Designing a minibinder for a Bacteroidales peptidase C39 domain-containing protein

The target is a peptidase C39 domain-containing protein from Bacteroidales, or possibly one domain of it: MLSPVIKKLLENKLGKDIRYSSDIEHLSFDIEKHTNQRIGVNTIKRLLGLIEGIKEPRLYTLDTIARYLDFKNWDEMLDSLDERGNSDFSTIEEIDIQALKTGDKIRFTYSPDRVVSIEYIGNNRFIVIGSENSKLLLNDTIEVNHFVLNYPLIITNVIRNDVSMGKFTAGKISGITSLFIL

The starting design is a 71-residue minibinder: QNVKDMTDEEFKEYVDRQFAKAYKVRKMKRRARRMKRLGLDAERLERRIERANRRFYKVLKEKLGQSPSDD

Predicted starting complex, target first:
Amino acid sequence: MLSPVIKKLLENKLGKDIRYSSDIEHLSFDIEKHTNQRIGVNTIKRLLGLIEGIKEPRLYTLDTIARYLDFKNWDEMLDSLDERGNSDFSTIEEIDIQALKTGDKIRFTYSPDRVVSIEYIGNNRFIVIGSENSKLLLNDTIEVNHFVLNYPLIITNVIRNDVSMGKFTAGKISGITSLFIL
Amino acid sequence: QNVKDMTDEEFKEYVDRQFAKAYKVRKMKRRARRMKRLGLDAERLERRIERANRRFYKVLKEKLGQSPSDD
């Protein structure tokens, strides 16, 4: 379903609210008139959420809508509507530990202001190579089976000075807030 | 049922089972983010994700709340 902002732009361009099947037929005709490209009524119904079936529209369809709304293409329209729209691609959502190699470095954060860097040493074990505001200390060895953004980091064992300190949870309340492979 | 009564292996298996649910939610998050980048309304899917996250956190807090933490 198109965002409410884009639906409102379509209504403004068409000159009326889009509520009924006849409105959608009018929109399809008007789009073709303005762009020389046809978007079918069922495609528009799916974009407006009136019928199910479309998860990801074709770029051709989106570009045609954008041109109808007097933009060069879809990406340019979204950039124009969202002046702060860049998502930070440096943080990742999860780490597949099986894809890591010994020596790979990870940084994660959790509230309040905890920053921890670790290095993979094999067998789901990591050594702490940097720690800010965390009870995890430099040279701790930690066992971790899952790294998932916004979920707690469950450390099944902390080894400090060759002594098992037991379990530890980083981000128990709000989960880890950022995750990076360095 | 109680995390402190689990062996270390039982605890690891329990954590693995809970994170299997988290990976399913991640797929929904990826889809919601893709919908938003396409200018599509992801509000319904985001509410499903939020409900799943609340349930997951509730289970983890009840079972893992006895584990040491610094938050």

Nothing here was measured, so every structure and every effect on binding is a prediction.

In silico, D71A should leave affinity for the target about where it is. Asp71, at the tip of the binder's tail, hydrogen bonds to the backbone of target Gly171, Lys172 and Ile173. Alanine gives up those bonds, which suggests they add little. The starting design remains the template, the best design so far and the basis for each new mutant.

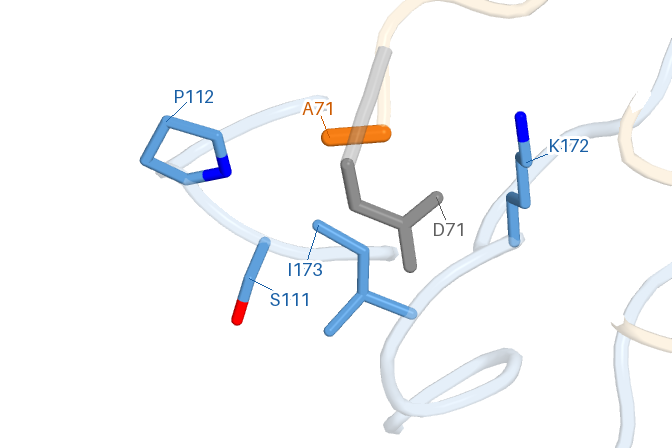
D71A near target Lys172 and Ile173, with the old side chain gray, the new one orange and target residues blue. Each close-up shows one of several predicted models, with close polar atoms joined by dashes; the text counts only contacts that most of the models share.

Honestly, the F19V+R31D+R37Y mutant looks like a big step backward, with no reliable predicted complex. In the template's first helix, Phe19 lies against target His146, Val148, Tyr151 and Ile154, Arg31 sits near the like charge of target Lys55, and Arg37 grazes target Trp74 and Leu78. Valine may be too small to cover Phe19's largely hydrophobic patch, though any of the substitutions could be responsible.

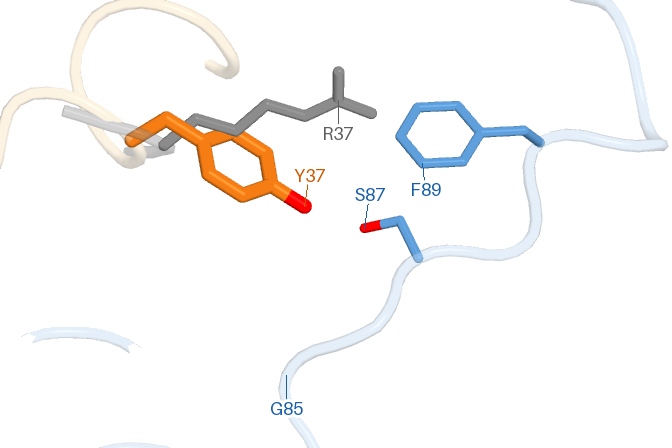
R37Y laid onto the template's pose, with target Gly85, Ser87 and Phe89.

For Y23N, the predicted verdict is a loss. The binder's Tyr23 hydrogen bonds to target His146 and rests against both that residue and Val148. Asparagine can also form hydrogen bonds, but it makes no lasting contact here, probably because it is too short.

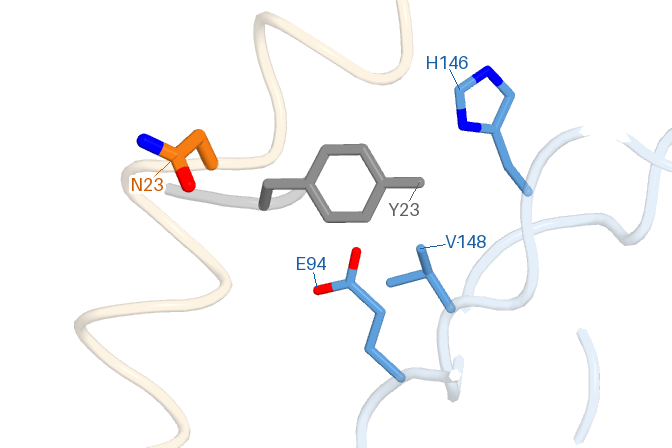
Y23N with target Glu94, His146 and Val148.

The R31E+G39Q pair is predicted to severely compromise affinity. No dependable binding mode emerges. Glutamate ought to relieve binder Arg31's repulsion with target Lys55, so suspicion falls on replacing Gly39, a binder loop residue whose backbone bonds to that of target Ser3. Glycine allows turns that other residues resist, but neither substitution is tested alone.

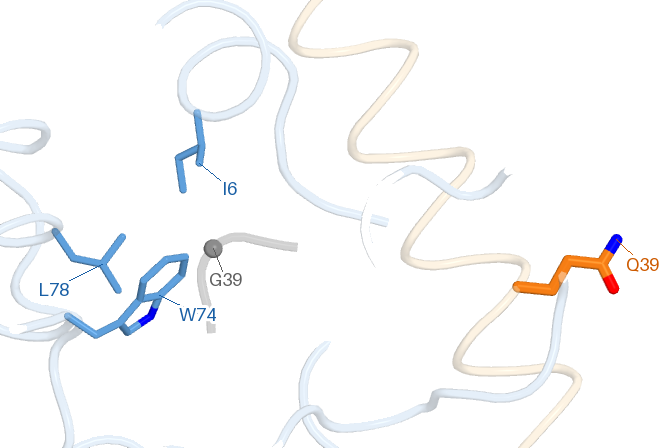
G39Q laid onto the template's pose, with target Ile6, Trp74 and Leu78.

In silico, F19R+D41S should sharply lower affinity. The mutant cannot be placed on the target with any certainty. Arginine brings a charge to the hydrophobic patch that binder Phe19 covers, a plausible cause. Replacing binder Asp41, which touches target Met1 and Pro4 and shares a backbone bond with Met1, may also contribute.

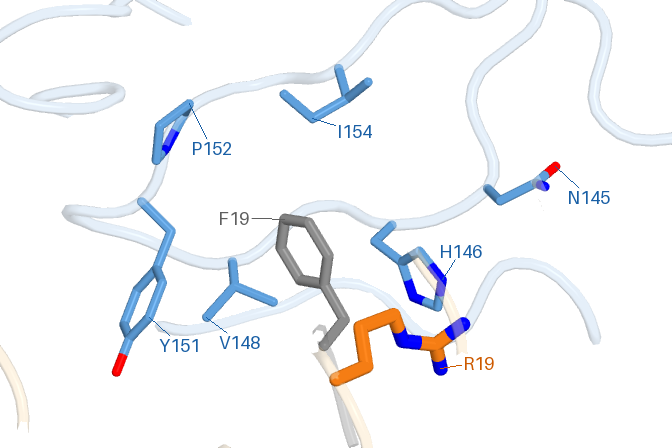
F19R laid onto the template's pose, with target His146, Val148, Tyr151 and Ile154.

The R37E+L38F mutant honestly looks like a wash in the predictions. The template's Leu38 touches target Glu56 and bonds through its backbone to target Trp74, while Arg37 makes only glancing contact. Neither replacement holds on to the target, and binder Arg34 loses its salt bridge to target Glu56. This end of the first helix seems to contribute little, and the template is unchanged.

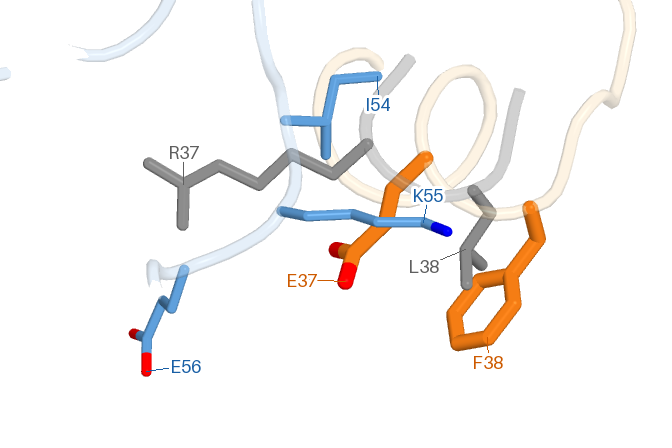
R37E+L38F with target Ile54, Lys55 and Glu56.

For F11E+F19T, the computed verdict is a heavy loss. The binder's Phe11 normally covers target Ile154, Thr156 and Lys167, sharing Ile154 with Phe19. With both rings traded for polar side chains, no convincing complex forms, presumably because too much hydrophobic contact is gone.

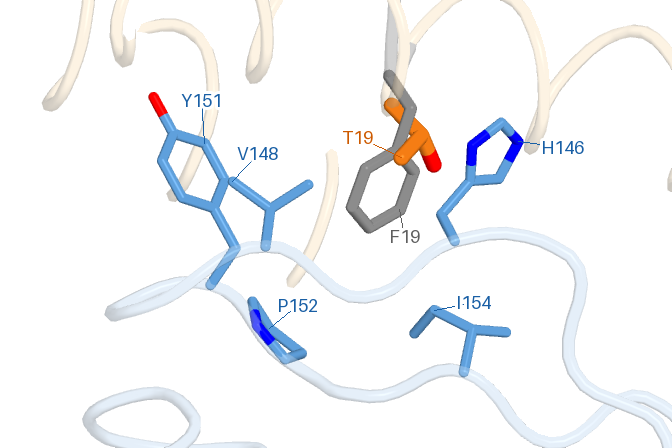
F19T laid onto the template's pose, with target His146, Val148, Tyr151 and Ile154.

The Y57W substitution is predicted to boost affinity. In the binder's second helix, Tyr57 hydrogen bonds to the backbone of target Asn150 and Ser174 and leans on Pro152 and Ser174. Tryptophan drops those bonds but spreads across target Pro152, Ile173, Ser174 and Gly175, suggesting that a broad ring is worth more here than a hydroxyl. Elsewhere, binder Arg34 shifts from target Glu56 to Leu78 and Asp79. This mutant becomes the template.

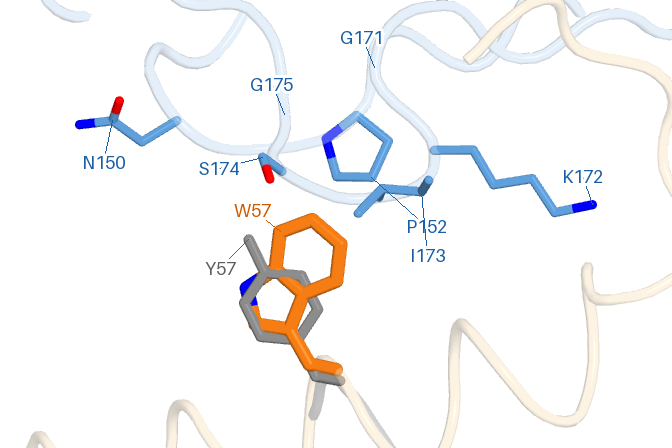
Y57W with target Asn150, Pro152, Ile173, Ser174 and Gly175.

In silico, D71E should not appreciably alter affinity. The longer glutamate keeps the charge and the same bonds to the backbone of target Gly171, Lys172 and Ile173. As with alanine, the binder's last position appears tolerant, and the template keeps Asp71.

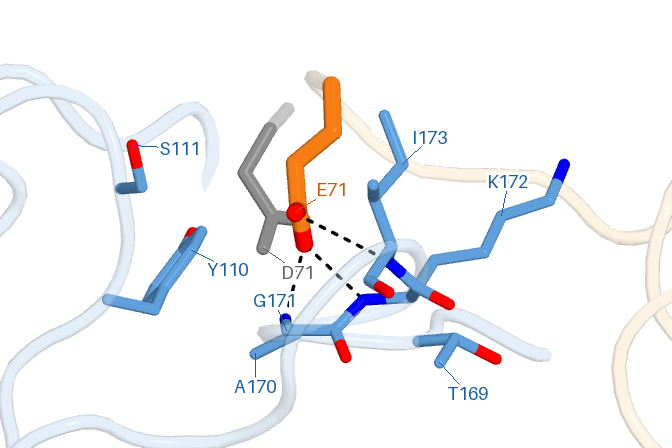
D71E with target Tyr110, Gly171, Lys172 and Ile173.

Honestly, the modelled D16K+R37K mutant looks like a large step backward. Binder Asp16 hydrogen bonds to target His146, and in this template Arg37 forms a salt bridge with target Asp82. The lysines keep neither interaction, only brushing target His146 and Leu78 respectively. Since position 37 tolerates glutamate in an earlier mutant, the charge reversal at 16 is the likelier cause.

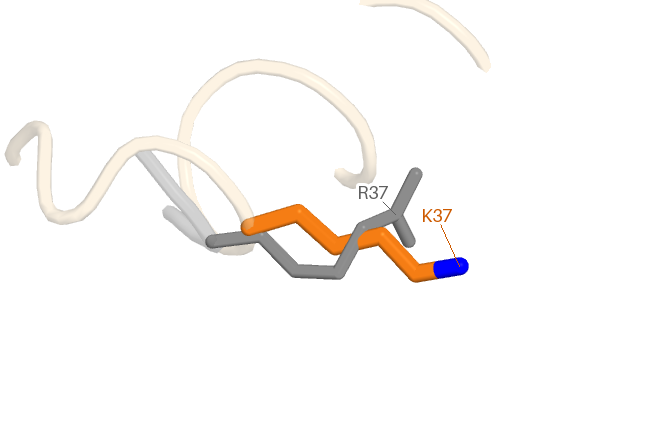
R37K, with no target residue near enough to be drawn.

For R34H, the predicted verdict is neutral. Binder Arg34 lies against target Leu78 and forms salt bridges with Asp79 and Asp82, all of which histidine loses. This arginine switches partners between mutants, so its bridges may be too loosely held to matter. The template stays as it is.

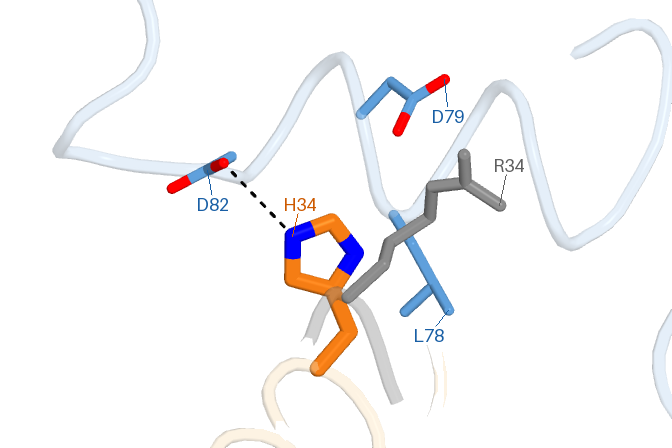
R34H with target Leu78, Asp79 and Asp82.

The F11I+D16P pair is expected to badly compromise affinity. Its position on the target is left uncertain. Isoleucine offers less surface than binder Phe11 to target Ile154, Thr156 and Lys167, while proline removes Asp16's bond to target His146 and probably distorts the first helix. The two effects cannot be separated.

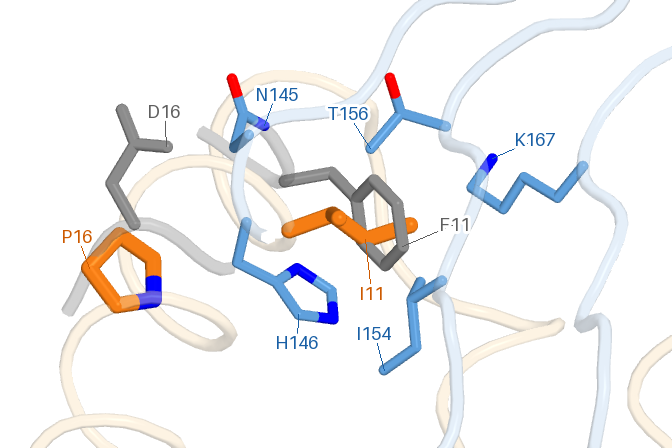
F11I+D16P with target His146, Ile154, Thr156 and Lys167.

In silico, Y23R should lower affinity. Arginine keeps a hydrogen bond to target His146 and adds a salt bridge to Glu94, but it loses the tyrosine's packing against His146 and Val148. Together with the asparagine result, this suggests that the ring is what counts at binder position 23.

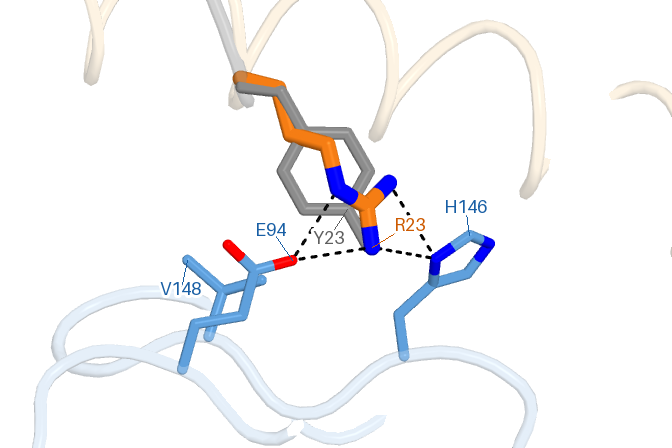
Y23R with target Glu94, His146 and Val148.

The R26L mutant honestly looks like an improvement in the predictions. In the first helix, Arg26 forms salt bridges with target Glu93 and Glu94 and touches Val148 and Tyr151. Leucine simply rests against the two glutamates, while binder Arg30 picks up a bridge to Glu93. Perhaps a compact, helix-friendly residue suits this spot when a neighbour can supply the charge. Leu26 joins Trp57 in the template.

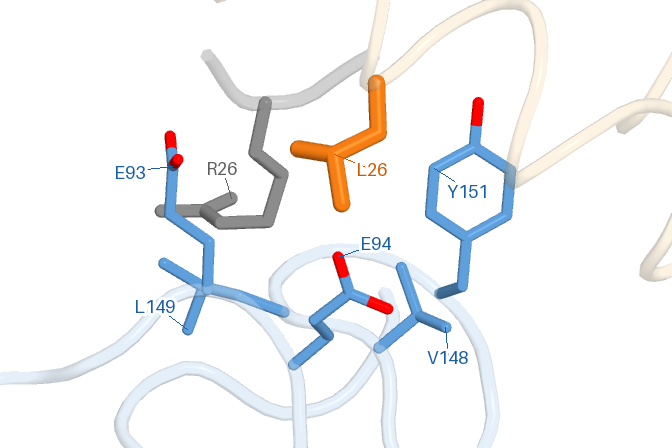
R26L with target Glu93, Glu94, Val148 and Tyr151.

For L26F+K61R, the computed verdict is a large loss. Binder Phe26 meets target Glu93 and Glu94 just as leucine does. In the second helix, Arg61 gains a bond to the backbone of target Ile173, a residue that Lys61 only skims. These contacts do not explain the drop.

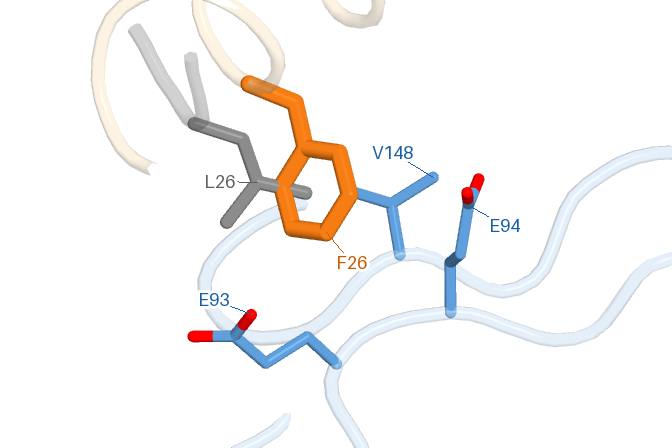
L26F with target Glu93, Glu94 and Val148.

The G65S+S67V pair is predicted to boost affinity. Where the second helix runs into the tail, Gly65 and Ser67 both make backbone hydrogen bonds to target Lys172. Those bonds go and Ser65 makes only faint contact, but Val67 settles against target Lys167 and Phe168. Binder Leu60 also gains contact with target Ile154, and binder Leu64 with target Pro152 and Lys172. The extra nonpolar packing may explain the gain, and both substitutions enter the template together.

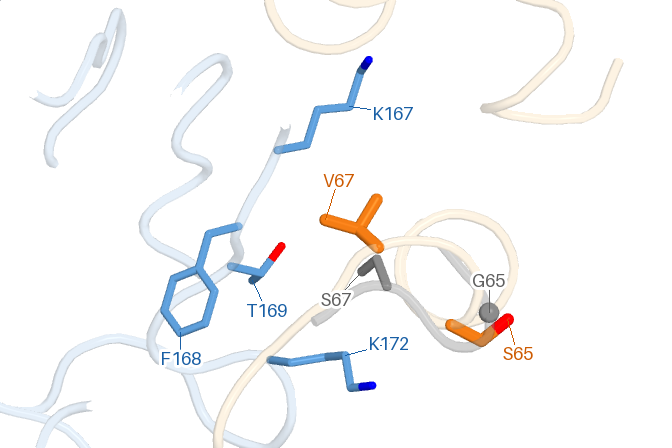
G65S+S67V with target Lys167, Phe168, Thr169 and Lys172.

In silico, Y14W+R31K+F56I should raise affinity. Binder Trp14 just reaches target Ile154, where tyrosine has no stable contact. Lys31 loses the arginine's slight contact with target Lys55 and Glu56, and Ile56 sits on target Tyr151 as phenylalanine does. These small shifts offer no clear explanation, and all three substitutions are carried forward.

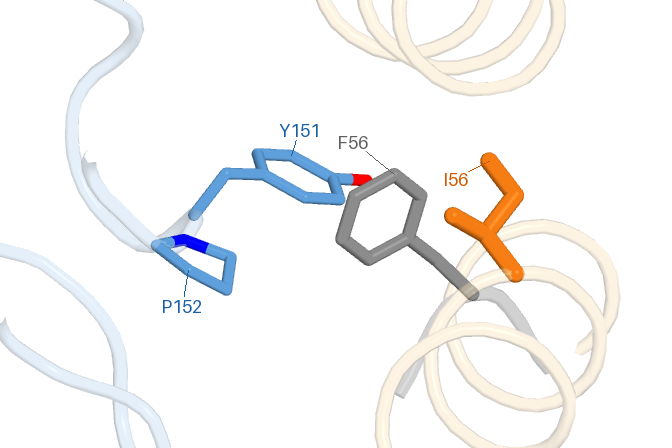
F56I with target Tyr151 and Pro152.

Honestly, the modelled R37Y+L64Y mutant looks like a major step backward. Binder Arg37 contacts target Trp74 and Leu78, whereas Tyr37 nestles among target Ile6, Leu78 and Leu81 and bonds to Ser3 and Asp82. Nearby contacts rearrange, and binder Arg33 loses its salt bridge to target Glu93. In the second helix, Tyr64 reaches target Thr169 but gives up leucine's contact with Ile154. Either bulky ring could be disturbing the fit, and neither is kept.

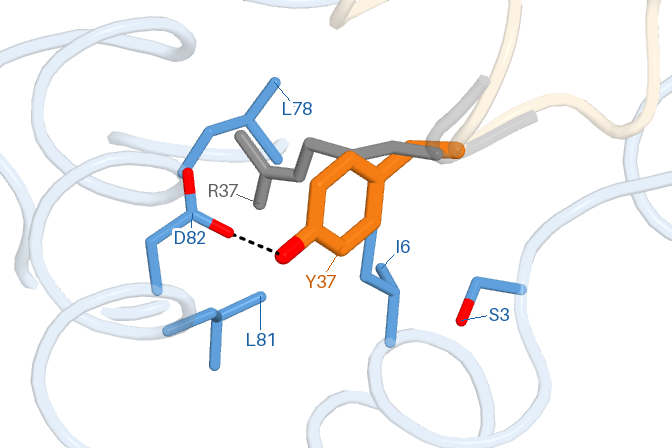
R37Y with target Ser3, Ile6, Leu78, Leu81 and Asp82.

The best design overall carries Y14W+R26L+R31K+F56I+Y57W+G65S+S67V. It has a confidently modelled interface and is predicted to be far better than the start.

Its sequence is: QNVKDMTDEEFKEWVDRQFAKAYKVLKMKRKARRMKRLGLDAERLERRIERANRRIWKVLKEKLSQVPSDD

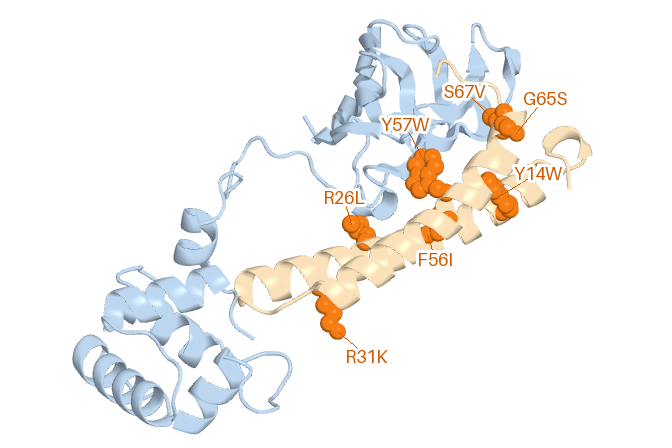
The final complex, with the target pale blue, the binder pale orange and side chains that differ from the start as orange spheres.

The predictions favor a binder that covers the target's His146, Val148, Tyr151, Pro152 and Ile154 with hydrophobic side chains. On the first helix, that means aromatic rings at 11, 19 and 23, with Asp16 bonding to target His146. Only Tyr23 is tested alone, so the case for the others rests on combined substitutions. On the second helix, the predictions prefer tryptophan at 57, against target Pro152 and Ile173 through Gly175, with Leu60 and Leu64 packing alongside. They also favor leucine at 26, with Arg30 and Arg33 pairing with the target's Glu93 and Glu94 patch. Ser65 with Val67, and Trp14 with Lys31 and Ile56, are supported only as groups.

The binder's polar contacts at 34 and 71 appear dispensable. The predictions argue against removing the rings at 11, 19 or 23 and against lysine or proline at 16. More tentatively, they discourage replacing Gly39 and introducing the bulkier pairs L26F+K61R and R37Y+L64Y.